The target is a heavy-metal-associated (HMA) domain-containing protein from the grass family, Poaceae. Its site spans a strand running from Asp35 to Ile39, the neighboring helical residues Gln31 to Asp33, and loops toward both ends of the chain. The binder is an antibody Fv, numbered sequentially along each chain.

Target: MSDKFYRMTVRMSIDCNGCYKRIRRVLLQMQEDLDSHLIDRKQQRVSVCGAFVPQDVAIKLRNKANRRVEILEIKEIDAGDGHRP

Starting Fv: VH: QVQLVQSGAEVKETGESLNISCKVSGNGSTNLNISWVRQMPGNGLEWMGRINAKRSYINYRPSFQGHVTISADKSTSTAYLQWRSLKASDTAMYYCARSGPIPVSPDFSQRILAIWGQGTMVTVSS VL: EIVMTQSPLTLPVTPGAPASISCRSSQSVVGLGGYSLLDWYLQKPGQSPQLLIYLASNRASGVPDRFSGSGSGTDFTLKISRVEAEDVGVYYCMQHLKGYDFGQGTRLEIK

Predicted starting complex, target first:
Amino acid sequence: MSDKFYRMTVRMSIDCNGCYKRIRRVLLQMQEDLDSHLIDRKQQRVSVCGAFVPQDVAIKLRNKANRRVEILEIKEIDAGDGHRP
Amino acid sequence: QVQLVQSGAEVKETGESLNISCKVSGNGSTNLNISWVRQMPGNGLEWMGRINAKRSYINYRPSFQGHVTISADKSTSTAYLQWRSLKASDTAMYYCARSGPIPVSPDFSQRILAIWGQGTMVTVSS
Amino acid sequence: EIVMTQSPLTLPVTPGAPASISCRSSQSVVGLGGYSLLDWYLQKPGQSPQLLIYLASNRASGVPDRFSGSGSGTDFTLKISRVEAEDVGVYYCMQHLKGYDFGQGTRLEIK
């Protein structure tokens, strides 16, 4: 199956250092599913890039981090691009 | 500890086919996100393409698309670089590379080539 | 394609002296979060390339602290505070914001 390449940004509560570390650990456990990730503690957002089904990644993140995940943006991007603005 | 072990040197003639391999071993061998990099004699490094075997995704540098085939076998943790018909200009050293199993940065990218194979020298005579 | 231009192409250095290698990209390599998606690699004679610096300024595991990277956007610098004989080789920058492009390489030599 050939998945499209996306950047997805979600809102997650990251209001303590322990919360941040848990979310980072979960994202690293998903590293084979993702091309890259970015955690923005100040804005309480997580961005992920890769060839995935956005809903599946959002559900997996919610379950593994045991936190509400709100999808803010899904953008199809060129597979050759990284985290372009 | 992760290692990338490549197949041995090849001496071929123009028009022949070739398949070279890159086997991932050790902890993290299930991460089969492999890039291939060419180094022509006396020249610098040139990224050719990458495969994410888990997501069945392949990304080529446009100049290599249609000229080589990148593939992988998840059951053996091996990535492949293949030519249907070799040219003399394919004479080069070929490296495979991938990201590390545990990044140090708070932001992670599979695009950072932390672990490299030993290289496979391919010599193509006319 | 982003053109990565290194200077100098050959850098002879006296042992113990500092060295500085420049890498300039034809367009910005800044990604989300303000990170510059620019790495540095060293290829020692007869060896595979090895990662030295990732994301402009972060040393890879096992890289001595005499190596440092700096810069942002389009202009990047790799510095070696005190060159040792084992530092001989070809240094490459690589951007990975848009595709993957290496610089042409800088050969560091002991004189």
């Amino acid at each position: 199956m050939s998945d499209k390449f996306y950047r997805m940004t979600v809102r997650m509560s990251i209001d303590c250092n322990g919360c941040y570390k848990r979310i980072r650990r979960v994202l690293l456990q998903m590293q084979e599913d993702l091309d890259s990730h970015l955690i923005d503690r100040k804005q309480q957002r997580v961005s992920v890039c890769g060839a995935f089904v956005p809903q599946d990644v959002a559900i997996k993140l919610r379950n593994k981090a045991n936190r509400r995940v709100e999808i803010l943006e899904i953008k199809e991007i060129d597979a050759g691009d990284g985290h372009r603005p | 500890q992760v290692q990338l072990v490549q197949s041995g040197a090849e001496v071929k003639e123009t028009g022949e086919s070739l398949n070279i391999s890159c086997k991932v071993s050790g902890n993290g061998s299930t991460n089969l996100n492999i890039s291939w990099v060419r180094q022509m004699p006396g020249n610098g490094l040139e990224w050719m393409g990458r495969i994410n075997a888990k997501r069945s995704y392949i990304n080529y540098r446009p100049s290599f698309q249609g000229h080589v085939t990148i593939s992988a076998d998840k059951s053996t943790s091996t990535a492949y670089l293949q030519w249907r018909s070799l040219k003399a200009s394919d004479t080069a050293m070929y490296y495979c590379a991938r990201s590390g199993p545990i990044p140090v940065s708070p932001d992670f990218s599979q695009r950072i080539l932390a672990i490299w194979g030993q290289g496979t020298m391919v010599t193509v005579s006319s | 394609e982003i053109v990565m231009t290194q200077s100098p192409l050959t850098l002879p250095v006296t042992p113990g002296a500092p060295a500085s290698i420049s890498c300039r990209s034809s367009q910005s390599v800044v990604g989300l979060g303000g990170y510059s998606l620019l790495d540095w690699y060293l290829q020692k004679p007869g060896q595979s390339p090895q990662l030295l610096i990732y994301l402009a300024s972060n040393r890879a595991s096992g890289v001595p602290d005499r190596f440092s990277g700096s810069g942002s956007g389009t202009d990047f610098t790799l510095k070696i505070s005190r060159v040792e004989a084992e530092d001989v080789g070809v240094y490459y920058c690589m951007q990975h914001l848009k595709g993957y492009d290496f610089g042409q390489g800088t050969r560091l030599e002991i004189k």

Structures and effects on binding alike come from computation, and none is measured. At the outset, CDR-H3 pairs its backbone with the target's strand, VH Arg50, Lys54, Arg55 and Arg111 form salt bridges with target aspartates, and VL meets the target's C-terminal tail. Each variant is built on the best design so far, the incumbent, and compared with it.

VH N31H with VL L97Q has lower predicted affinity. In CDR-H1, His31 still rests against target Glu32 but lacks the asparagine's backbone hydrogen bond to it, and VH Thr30 loses its bond to Glu32 too. In CDR-L3, Gln97 keeps the leucine's contacts with target Gly82 and Arg84, so the loosened hold on Glu32 is the likelier cause.

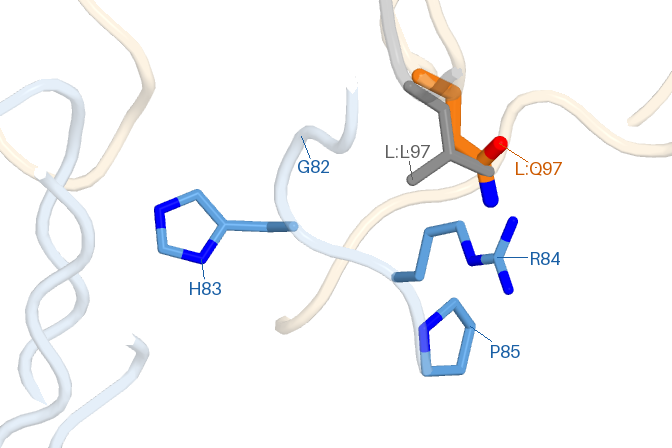
VL L97Q near target Gly82, His83 and Arg84, with the old side chain gray, the new one orange and target residues blue. Throughout, dashed lines are the polar contacts of just the one model drawn; the text goes by what most predictions agree on, which may be fewer bonds.

VH Y57L/F108L with VL L97E is predicted to be severely damaging, and no reliable complex emerges. In the incumbent, VH Tyr57 covers target Phe5, Ala51 and Ala79, while VH Phe108 lies against Leu28, Gln31 and His37. Leucines may fill these spaces less well, though the new VL glutamate could also contribute.

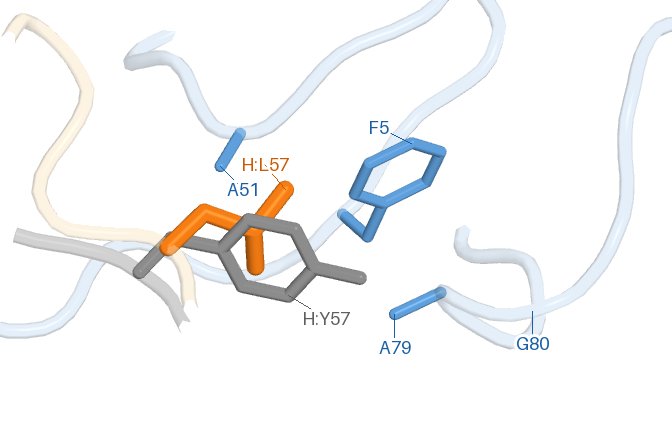
VH Y57L, overlaid on the earlier design's pose, with target Phe5, Ala51 and Ala79.

VH Q110N with VL G99T is probably a poorer predicted binder. The shorter Asn110 keeps the glutamine's bonds to target Gln31 and Asp35 and adds one to the Leu34 backbone. Thr99, however, gives up the glycine's backbone bond to target Gly80. The Fv shifts, and VH Tyr57 leaves Phe5 and Ala79, losses that may outweigh the new contacts.

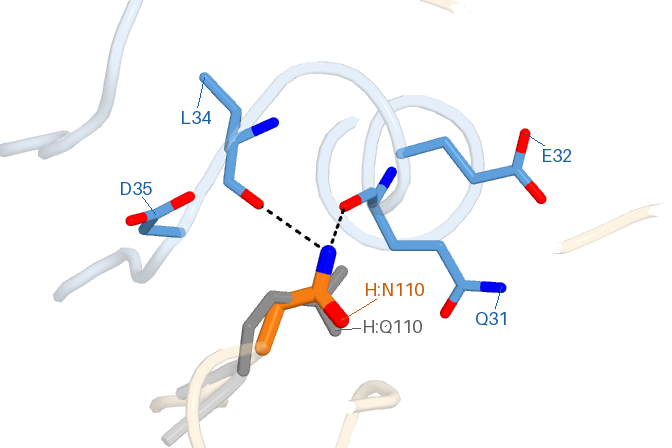
VH Q110N beside target Gln31, Leu34 and Asp35.

VL G31H/K98S brings a large predicted loss, with no dependable binding geometry. Removing Lys98 should ease repulsion from target Arg84, but Gly31 only grazes target His83 and Pro85, and a histidine there might crowd the tail or distort CDR-L1.

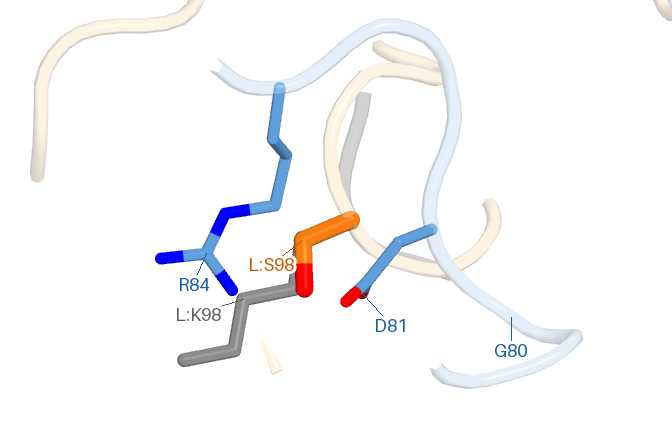
VL K98S, superimposed on the earlier design's pose, near target Asp81 and Arg84.

VH R55K/Y57H/N59S underperforms badly in silico and cannot be placed with confidence. Within CDR-H2, Arg55 forms a salt bridge with target Asp3, bonds to the Ala51 backbone and leans on Asp33 and Phe52. Lysine retains the charge without the flat, multiply bonding guanidinium group, and histidine offers less surface than Tyr57. Either could matter, while Asn59 has little contact to lose.

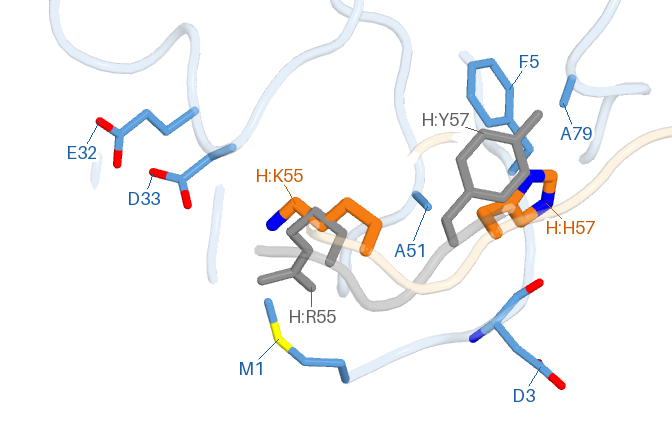
VH R55K/Y57H with target Asp3, Phe5, Asp33 and Ala51.

VH P101N with VL L32S/H96Y is a much poorer predicted binder, again lacking a credible complex. VH Pro101 has no stable target contact and VL His96 only brushes Gly82, but VL Leu32 nestles among target Arg7, His83, Arg84 and Pro85. Serine would shed much of that packing, and losing the proline may loosen CDR-H3.

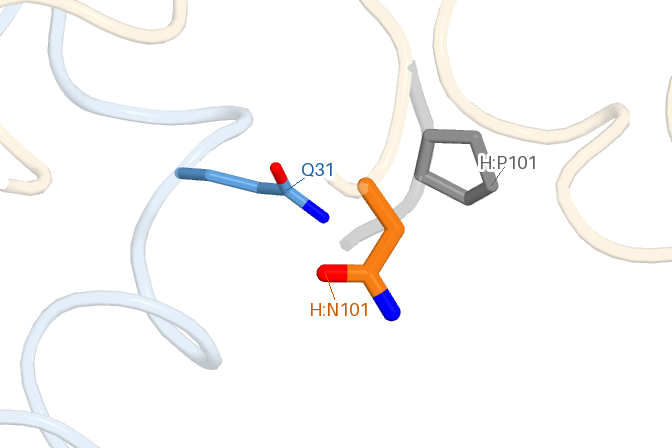
VH P101N, laid over the earlier design's pose, near target Gln31.

For VH R55F with VL Y35K/L97K, predicted affinity is far lower and the binding mode is unresolved. Phenylalanine cannot reproduce the arginine's salt bridge to target Asp3. The VL lysines replace side chains lying against target Leu38 and Arg84, plausibly unwelcoming neighbors for a positive charge.

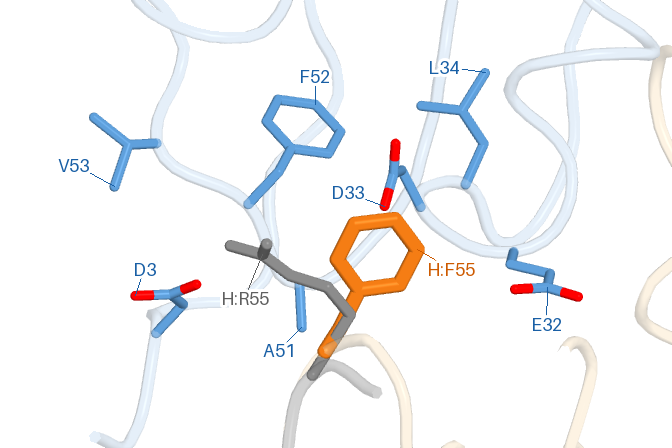
VH R55F, overlaid on the earlier design's pose, among target Asp3, Asp33, Ala51 and Phe52.

VH R55E/F108W with VL K98P is also predicted to be highly damaging, with no trustworthy placement. Glu55 would face target Asp3 and Asp33 with a like charge. Tryptophan might overfill the Phe108 site, and proline could constrain CDR-L3, so the causes cannot be separated.

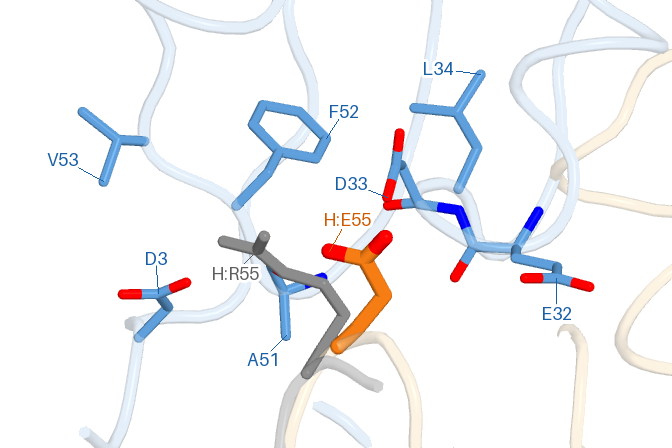
VH R55E, superimposed on the earlier design's pose, facing target Asp3, Asp33 and Phe52.

VH D107H/I112V gives a large predicted gain and becomes the incumbent. At this CDR-H3 site, His107 stays against target Leu38 but loses the aspartate's bond to the Ile39 backbone, and VH Tyr57 slips off Ala79. Neither isoleucine nor valine at 112 touches the target steadily. The contacts do not explain the gain, which may arise from the loop's own conformation.

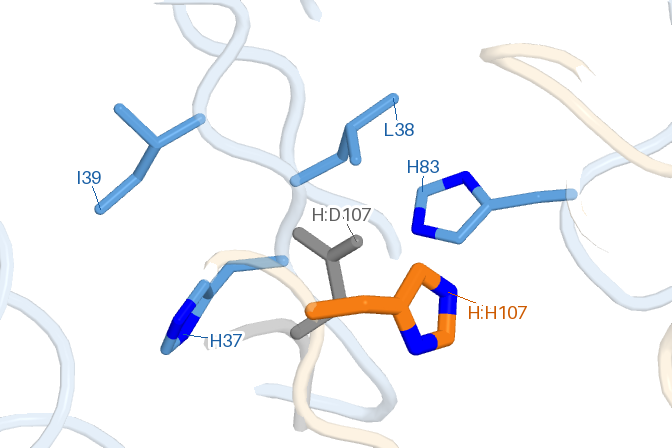
VH D107H beside target His37, Leu38 and Ile39.

VH P103D with VL L97S is predicted to be strongly damaging. Yet Asp103 forms a salt bridge with target Arg24, which the proline only skims, and Ser97 trades packing against target Arg84 for a hydrogen bond. These contacts leave the loss unexplained, though the proline's rigidity or the leucine's nonpolar surface may be worth more than new polar bonds.

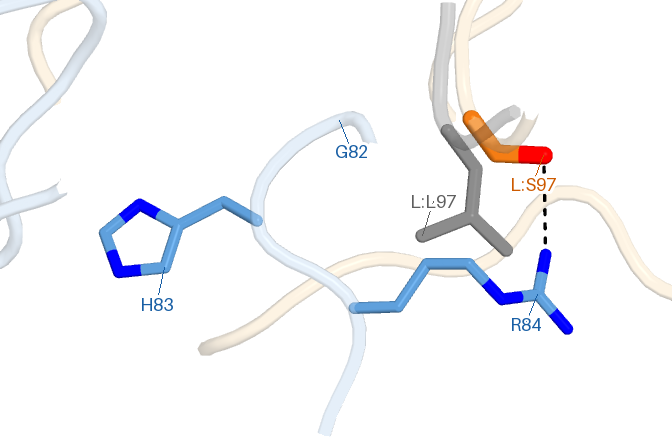
VL L97S next to target Gly82, His83 and Arg84.

VH R111N with VL G31F/L97Y produces a steep predicted loss. Asn111 pairs with the backbone of target Asp35, but the arginine's salt bridge to that residue disappears, along with its bonds to the backbone of Ala79 to Asp81. In VL, Phe31 reaches target Cys49, while Tyr97 loses the Gly82 bond and most contact with Arg84. The binder's weakened hold on the tail may account for the result.

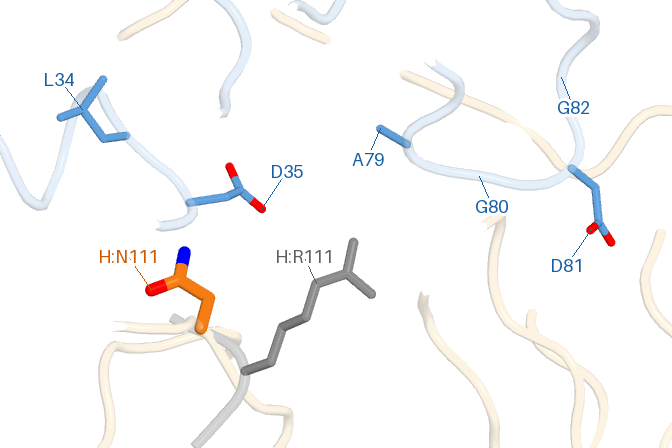
VH R111N with target Asp35, Ala79, Gly80 and Asp81.

VH G100N/H107D/A114D is predicted to be advantageous and takes over as incumbent, with Val112 retained. Positions 100 and 114 have no steady target contact before or after. Where histidine met target Leu38, the restored Asp107 hydrogen-bonds to Tyr20 and pairs with the Ile39 backbone. The Fv repositions, giving VH Arg111 a salt bridge with target Glu32 and VH Asn59 a bond to the Ala79 backbone. The mutations away from the interface may help by reshaping CDR-H3, but none is tested alone.

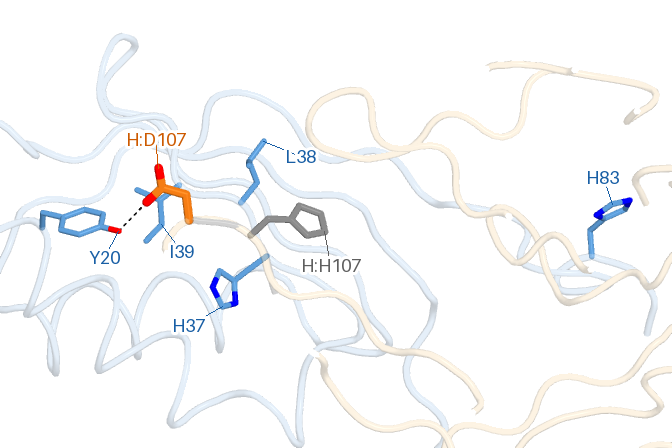
VH H107D with target Tyr20, Leu38 and Ile39.

VH S56P/Y57M is predicted to be tolerated, with no clear change, and the incumbent stays. Proline, like serine, scarcely reaches target Met1. Met57 keeps the tyrosine's contact with Ala51 but not with Asp3 or Phe5, and the VH Asn59 bond is lost. In this arrangement, the aromatic ring appears dispensable.

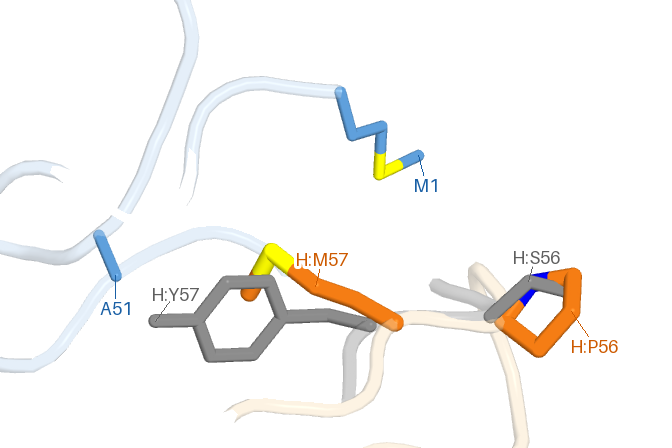
VH S56P/Y57M near target Met1 and Ala51, with the old binder overlaid on the new pose.

VH I58P with VL G99P leaves predicted affinity about level and is not carried forward. Position 58 has no stable target contact either way. Gly99 only brushes target Ala79, whereas Pro99 settles against Phe5. As the Fv shifts, VL Lys98 gains Phe5 and Ile77 while VH Tyr57 loses Phe5 and Ala51, perhaps an even exchange.

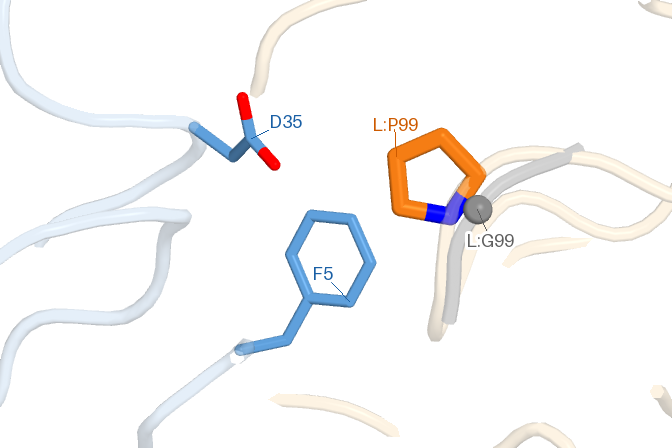
VL G99P near target Phe5 and Asp35, with the old binder superimposed on the new pose.

VH N59H/F108S/R111N markedly underperforms in silico. His59 moves from target Ala79 to Asp3 and Phe5, and Ser108 swaps the phenylalanine's packing against Leu38 for a bond to the His37 backbone. Asn111 keeps the pairing with Asp35 but loses the Glu32 salt bridge and the Gln31 bond. Although VH Lys54 picks up Glu32, it also nears target Lys60. Losing both the ring and the arginine's charge plausibly costs most.

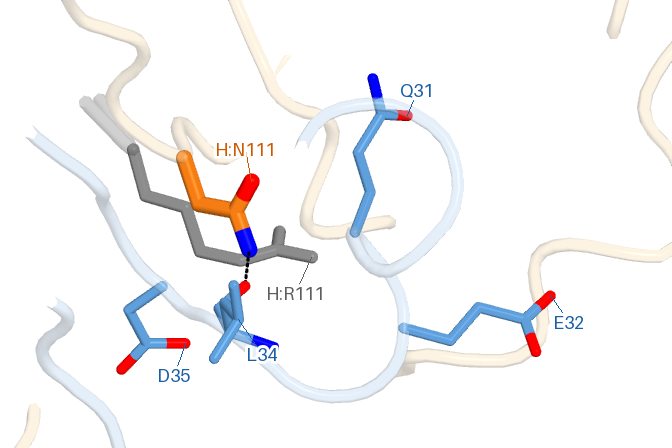
VH R111N among target Gln31, Glu32, Leu34 and Asp35.

The best design overall carries VH G100N/I112V/A114D and is a far better predicted binder than the start, with a confidently modelled interface.

Final Fv: VH: QVQLVQSGAEVKETGESLNISCKVSGNGSTNLNISWVRQMPGNGLEWMGRINAKRSYINYRPSFQGHVTISADKSTSTAYLQWRSLKASDTAMYYCARSNPIPVSPDFSQRVLDIWGQGTMVTVSS VL: EIVMTQSPLTLPVTPGAPASISCRSSQSVVGLGGYSLLDWYLQKPGQSPQLLIYLASNRASGVPDRFSGSGSGTDFTLKISRVEAEDVGVYYCMQHLKGYDFGQGTRLEIK

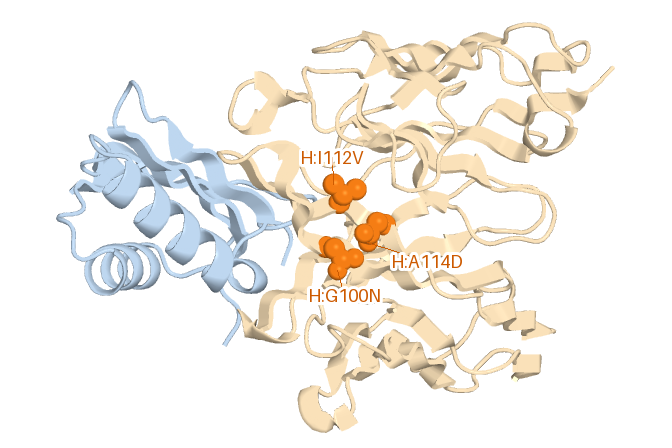
The whole final complex, with the target pale blue, the binder pale orange and side chains that differ from the start as orange spheres.

Against this target, the predictions favor a CDR-H3 that follows the strand, with VH Asp107, Ser109 and Arg111 making backbone bonds to target Ile39, His37 and Asp35, and Asp107 also bonding to Tyr20. They favor long, basic side chains around the acidic patch: VH Arg111 at Glu32, Lys54 and Arg55 at Asp33, and Arg50 at Asp35. Nonpolar bulk suits VH Phe108 and VL Leu32, both against target Leu38. There is latitude at VH 56 to 58 and VL 99, and the retained mutations all lie outside steady target contact, so loop-supporting positions merit exploration.

The predictions disfavor variants that replace VH Arg55, Phe108 or Arg111, or VL Leu32 or Leu97, although each was changed only alongside other residues. They also caution against trading a loop proline or nonpolar packing for extra polar bonds, which do not by themselves ensure higher predicted affinity.